The binder covers a surface of short helices and loops, where aromatic side chains sit among polar and positively charged ones. This surface belongs to a cytochrome c oxidase subunit from Pancrustacea, and the binder is a nanobody whose binding loops are CDR1, CDR2 and CDR3. All structures and binding effects here are computed estimates that only experiments could confirm.

Target: MSPSVDSKEEIQFRTAPFDPRFPNTNQTRYCYTSFLDYHRCQKARGTDYEPCQYFKRVYTSMCPNAWVEKWNTQIEEGTFAGKI

Starting nanobody: QVQLVESGGGLVQPGGSLRLSCAASGFEDDGLLIDRMGWFRQAPGQGLEAVAAINALNGKTYYADSVKGRFTISRDNSKNTLYLQMNSLRAEDTAVYYCAAEAFDMEDPDDIEDYWGQGTLVTVSS

Co-folded model of the target and the binder:
Amino acid sequence: MSPSVDSKEEIQFRTAPFDPRFPNTNQTRYCYTSFLDYHRCQKARGTDYEPCQYFKRVYTSMCPNAWVEKWNTQIEEGTFAGKI
Amino acid sequence: QVQLVESGGGLVQPGGSLRLSCAASGFEDDGLLIDRMGWFRQAPGQGLEAVAAINALNGKTYYADSVKGRFTISRDNSKNTLYLQMNSLRAEDTAVYYCAAEAFDMEDPDDIEDYWGQGTLVTVSS
Repeated sequence: MSPSVDSKEEIQFRTAPFDPRFPNTNQTRYCYTSFLDYHRCQKARGTDYEPCQYFKRVYTSMCPNAWVEKWNTQIEEGTFAGKI
Repeated sequence: QVQLVESGGGLVQPGGSLRLSCAASGFEDDGLLIDRMGWFRQAPGQGLEAVAAINALNGKTYYADSVKGRFTISRDNSKNTLYLQMNSLRAEDTAVYYCAAEAFDMEDPDDIEDYWGQGTLVTVSS
């Protein structure tokens, strides 16, 4: 049987803070938003605009290579879910 | 549709082992990116307890003190399947075990939600 509605509403991943590693688990979102921001910056300012490279340095260091490769393929194929 | 489906529960004697599985599906099709996955449990008459969790990006794990050294969480990224290997089981491990995932919307990364499975019963008894 699934947890009760009250149990689900009271217990969430986002509200399980007693392990210090939980604050670090938002790094997936940071990786992904940095990838988005790189491409949005490129679109807005052009491919020669050096400050966009900050975002590329962030996502390159944060994201698994396989995720970046998949996302780049999706962008080329027009199937990427993010707003660029 | 997004689904988490647990399997592997059952009856086992104290000291025995079980391996729970959780198959995740539909997340990518709905534009959702999983940030964390984990196992929670609820014993009869008790509240819900976090058992173990794993970060999808870096693979770092968390374990409740009551299960450290006995349980191992792992994830097969290619199959989008979460596992819980439970060794040296004790009567107090008897509970319904739930798989959970935290995921955000790739179109709106501030839109973060938790997703839950139906649960699988583990009974540890002589």

Residues are numbered sequentially along each chain, not by an antibody scheme. Each trial makes one swap in the best design so far.

## Trial 1: L33D

If we make L33D in CDR1, do we lose affinity?

Result: Yes, predicted affinity falls. The binder's Leu33 rests against the target's Thr28, Tyr32 and Trp71, and with aspartate no reliable binding arrangement emerges. This largely aromatic patch probably suits a greasy side chain better than a charge.

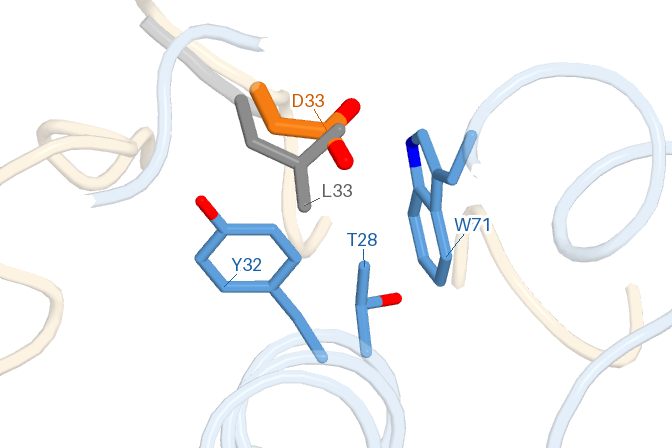
L33D beside target Thr28, Tyr32 and Trp71, with the old side chain gray, the new one orange and target residues blue. Throughout, dashed lines are the polar contacts of just the one model drawn; the description keeps to bonds found in a majority of the models.

## Trial 2: D110S

We need to at least equal the best design so far. Does D110S in CDR3 clear that bar?

Result: Yes, it is predicted to roughly match it, but ties are not carried forward. Aspartate forms a salt bridge with target Arg29, which serine only grazes. The bridge may be dispensable, or offset by new contacts, including a bridge from binder Asp65 to target Arg21.

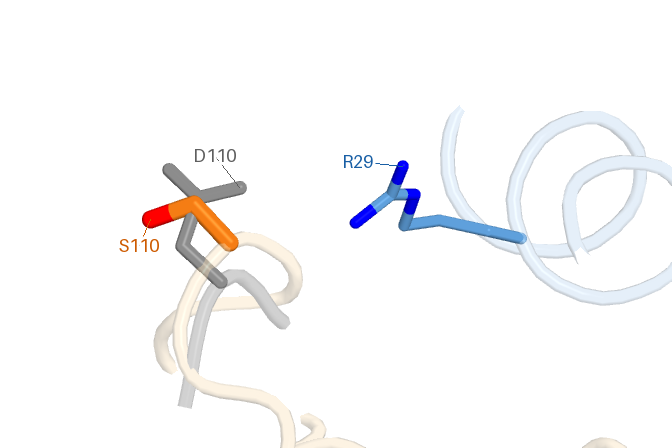
D110S beside target Arg29.

## Trial 3: D114A

How does D114A in CDR3 affect the bound state?

Result: The modelled bound state is destabilised. Aspartate lies against target Gln12, while the alanine variant cannot be placed with confidence. That contact alone does not clearly explain the loss.

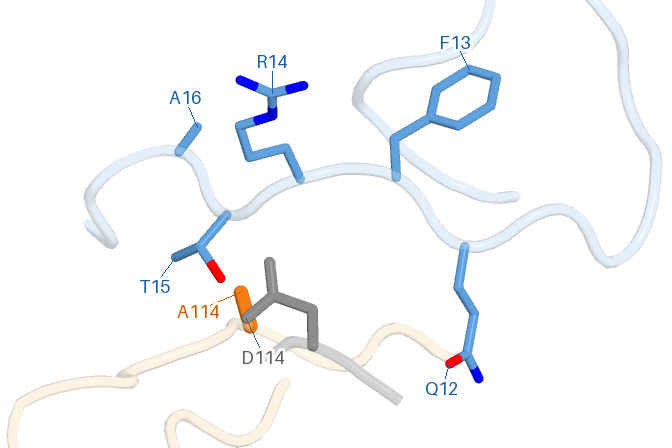
D114A with target Gln12 through Ala16.

## Trial 4: Y62E

Does Y62E in CDR2 cost affinity?

Result: No, predicted affinity is about the same. Tyrosine contacts target Phe18, Asp19 and Phe22, whereas glutamate meets Phe22 and Pro23. The binder's ring therefore seems optional, though the swap is not kept.

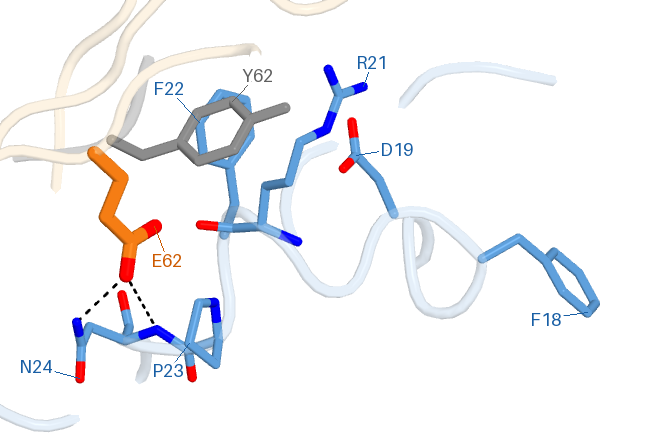
Y62E near target Phe18, Asp19, Phe22 and Pro23.

## Trial 5: L57W

Is the CDR2 variant L57W at least as good as the best design so far?

Result: No, it is predicted to fall short. Leucine nestles among target Gln27, Thr28, Cys31, Pro64 and Trp67. Tryptophan yields no dependable complex, perhaps because its double ring is too large for that space.

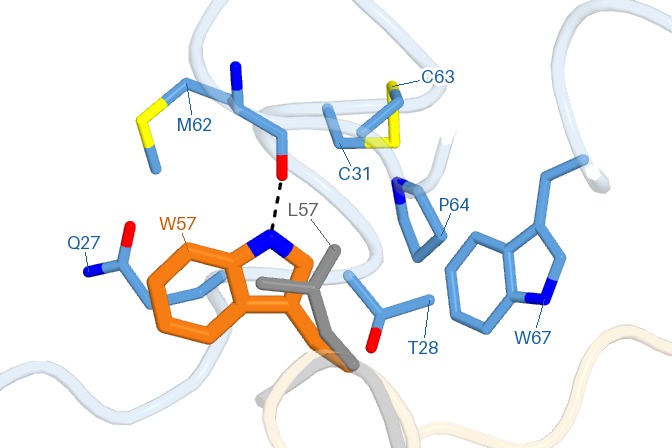
L57W among target Gln27, Thr28, Cys31, Pro64 and Trp67.

## Trial 6: G38A

What does G38A in CDR1 do to the bound state?

Result: Its computed stability is essentially unaltered, so glycine stays. The added methyl group settles against target Phe13, which glycine hardly reaches. Other contacts come and go, including a lost hydrogen bond from binder Asn58 to target Gln27, with no net benefit.

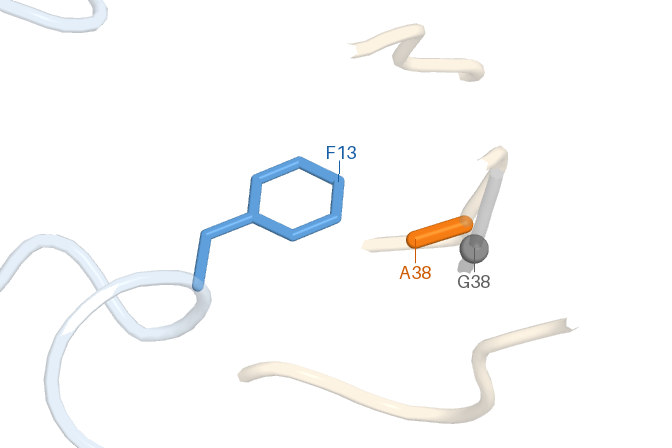
G38A beside target Phe13.

## Trial 7: E28Q

If we make E28Q in CDR1, does affinity drop?

Result: No, predicted affinity roughly holds, and the swap is set aside. A salt bridge to target Lys70 becomes a hydrogen bond, suggesting that a neutral polar partner is enough for this lysine.

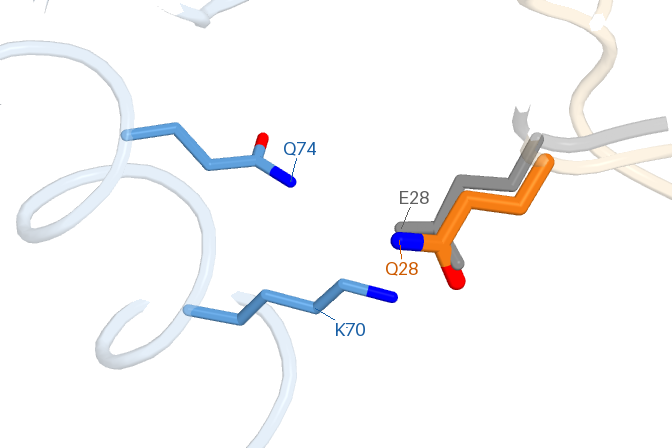
E28Q with target Lys70 and Gln74.

## Trial 8: L57F

Does L57F in CDR2 measure up to the best design so far?

Result: No, the prediction puts it behind. Leucine's fit against target Gln27, Pro64, Trp67 and their neighbours gives way to an uncertain placement. Both aromatic replacements fare worse, so this hollow seems to prefer a smaller, branched shape.

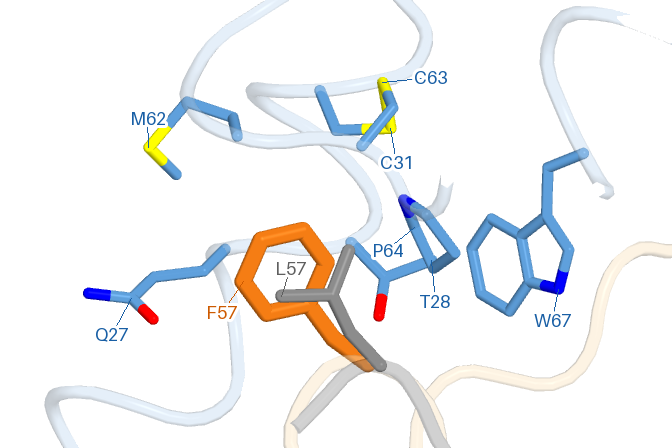
L57F laid onto the earlier design's pose, near target Gln27, Cys31, Pro64 and Trp67.

## Trial 9: P109Q

How would you characterise the impact of P109Q in CDR3?

Result: The bound state is predicted to be destabilised. Proline touches target Arg29, Tyr32 and Thr33, and its backbone hydrogen-bonds to Arg29. The glutamine variant finds no convincing position, possibly because proline's rigid ring holds the loop in shape.

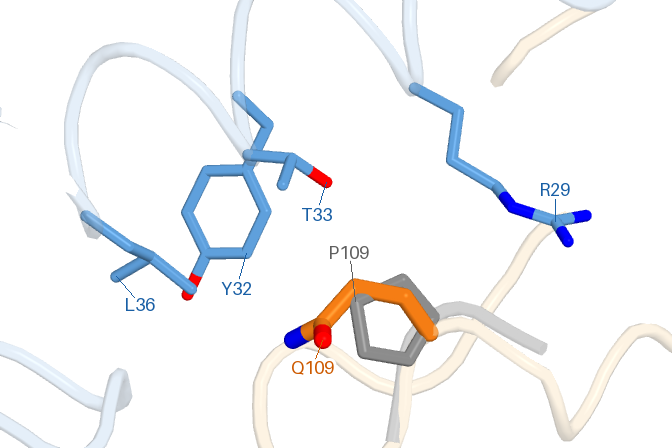
P109Q with target Arg29, Tyr32, Thr33 and Leu36.

## Trial 10: D114N

Do we lose affinity with D114N in CDR3?

Result: No, predicted affinity is about level, and aspartate stays. The nanobody shifts, and asparagine trades target Gln12 for Thr15 and a hydrogen bond to the Ala16 backbone. Binder Arg36 and Phe40 move from target Phe13 to Phe18. Since alanine fares worse here, size or polarity may matter more than charge.

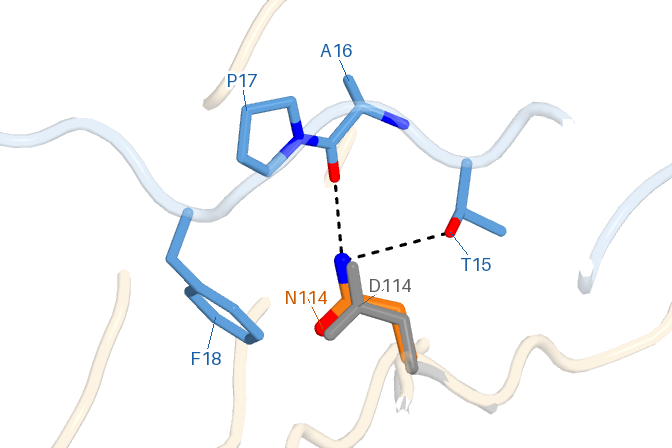
D114N with target Thr15 through Phe18, the old binder laid onto the new pose.

## Trial 11: M106S

The starting design still sets the bar. Does M106S in CDR3 clear it?

Result: No, its computed binding falls short. Methionine lies against target Tyr32 and Ala81, with a backbone hydrogen bond to Tyr32. Serine leaves the complex poorly defined, probably because it lacks methionine's nonpolar reach.

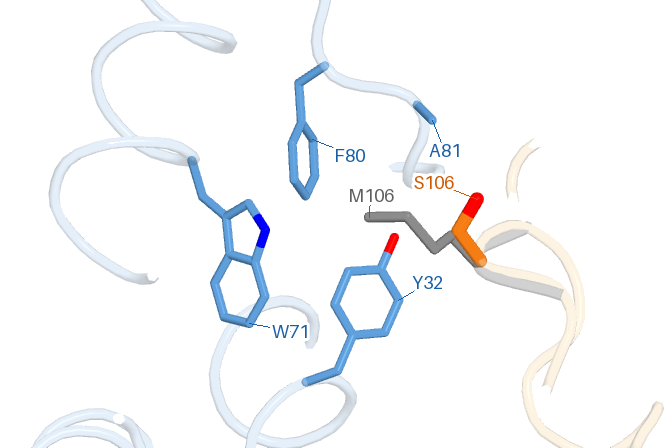
M106S with target Tyr32, Trp71, Phe80 and Ala81.

## Trial 12: A56I

How does the bound state respond to A56I in CDR2?

Result: It is predicted to be stabilised, and the swap is carried forward. Alanine only brushes target Trp67, while isoleucine packs against it, plausibly burying more nonpolar surface. The nanobody also shifts, gaining hydrogen bonds from its Asp35 to target Asn24 and from its Arg36 to the target's Phe22 backbone, so the benefit may not be purely local.

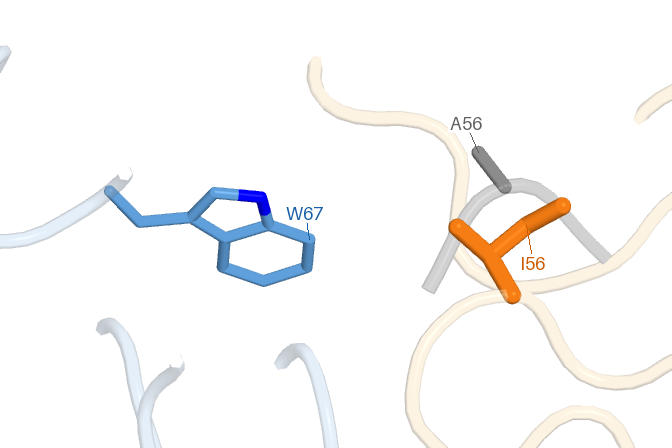
A56I beside target Trp67.

## Trial 13: R36E

If we add R36E in CDR1, do we lose affinity?

Result: Yes, expected affinity falls. Arginine contacts target Phe18 and Asn24 and hydrogen-bonds to the Phe22 backbone. Glutamate bonds to the target backbone at Asn24 and Thr25 instead, but the nanobody moves, and its Ala50 and Tyr62 leave target Phe22. The lost packing may outweigh the new bonds.

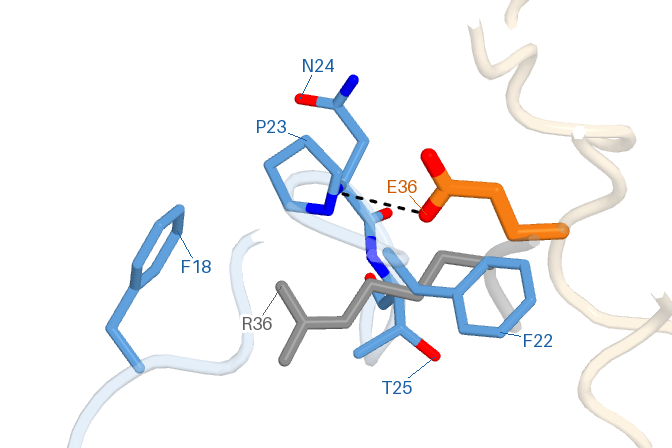
R36E with target Phe18 and Phe22 through Thr25.

## Trial 14: D110W

Can D110W in CDR3 at least match the best design so far?

Result: No, it is predicted to fall far short. In place of the salt bridge to target Arg29, we get no credible binding arrangement. Serine gives up that bridge harmlessly in the starting design, so tryptophan's bulk is the likelier problem.

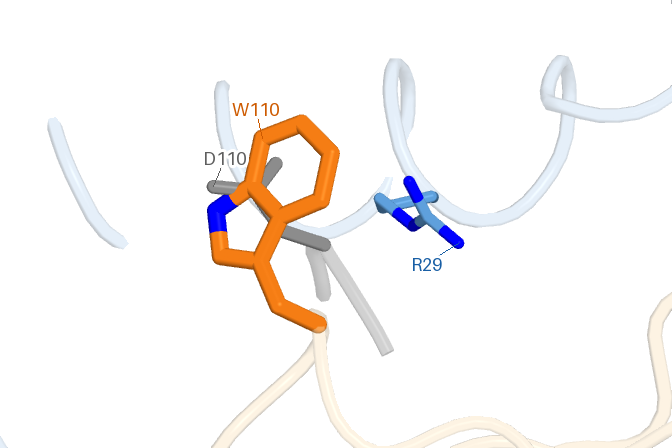
D110W beside target Arg29.

## Trial 15: G31N

What impact does G31N in CDR1 have on the bound state?

Result: The modelled bound state is stabilised, and G31N is kept alongside A56I. Asparagine rests on target Ala81, which glycine scarcely meets. Binder Glu102 also regains target Phe13, and binder Asp35 exchanges its hydrogen bond to target Asn24 for one to the Thr28 backbone. The extra packing may explain the gain.

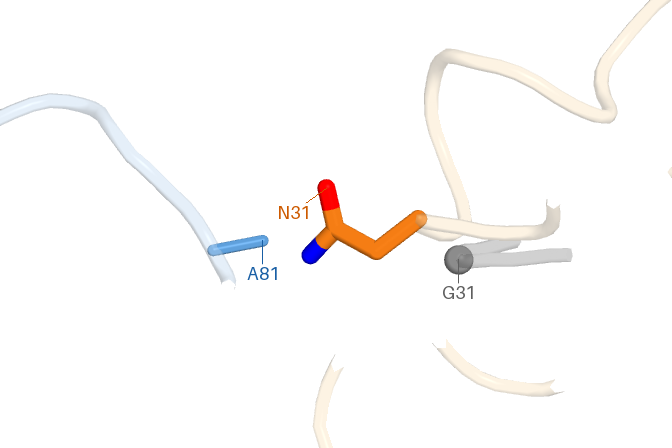
G31N beside target Ala81.

## Trial 16: E113Y

Does making E113Y in CDR3 lower affinity?

Result: Yes, predicted affinity falls sharply. Glutamate only skims target Arg14, while tyrosine has no lasting target contact and the nanobody sits differently. Lost charge attraction could contribute, but so faint a contact does not explain so large a drop.

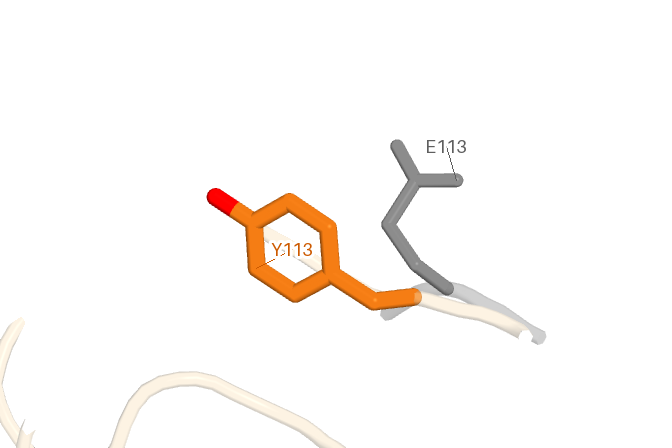
E113Y, with the old binder laid onto the new pose and no target residue close enough to draw.

## Trial 17: D35E

Does D35E in CDR1 clear the bar set by the best design so far?

Result: Yes, it is predicted to surpass it, and the swap is kept. Aspartate's contacts centre on target Thr28. Glutamate, one carbon longer, touches target Asn26 and Thr28 and hydrogen-bonds to the backbone of Gln27, Thr28 and Arg29. The backbone of binder Ile34 also gains a bond to target Thr28. The added reach probably lets the acid cap the start of this target helix, where exposed backbone NH groups welcome negative charge.

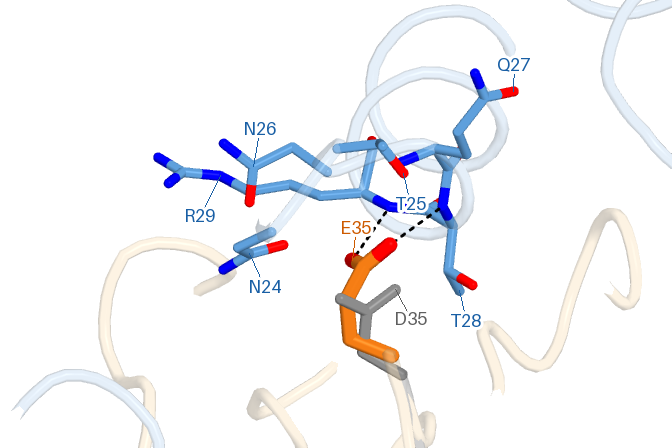
D35E with target Asn24 through Arg29.

## What this target wants

The best design overall combines G31N, D35E and A56I. It is predicted to bind far better than the start, with moderate confidence in its modelled interface.

Final nanobody: QVQLVESGGGLVQPGGSLRLSCAASGFEDDNLLIERMGWFRQAPGQGLEAVAAINILNGKTYYADSVKGRFTISRDNSKNTLYLQMNSLRAEDTAVYYCAAEAFDMEDPDDIEDYWGQGTLVTVSS

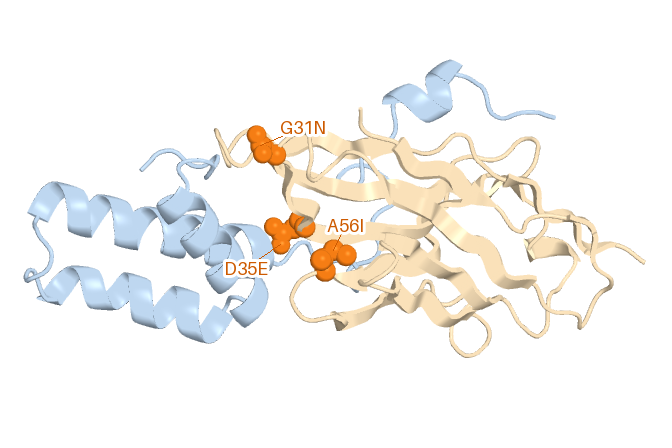
The final complex, with the target pale blue, the binder pale orange and the G31N, D35E and A56I side chains as orange spheres.

The predictions favor a nonpolar core on the binder: Leu33, Met106 and Pro109 around target Tyr32, and Leu57 against target Pro64 and Trp67. They also favor modest extensions, with binder Glu35 reaching the target backbone from Gln27 to Arg29 and binder Asn31 reaching target Ala81. Isoleucine is preferred at binder position 56, although its contact with target Trp67 is not evident in the final model.

Binder positions 28, 38 and 62 appear more forgiving, while 110 accepts serine and 114 accepts asparagine. The predictions argue against polar replacements in the binder's core, aromatic bulk at 57, 110 or 113, charge reversal at 36, and trimming 114 to alanine.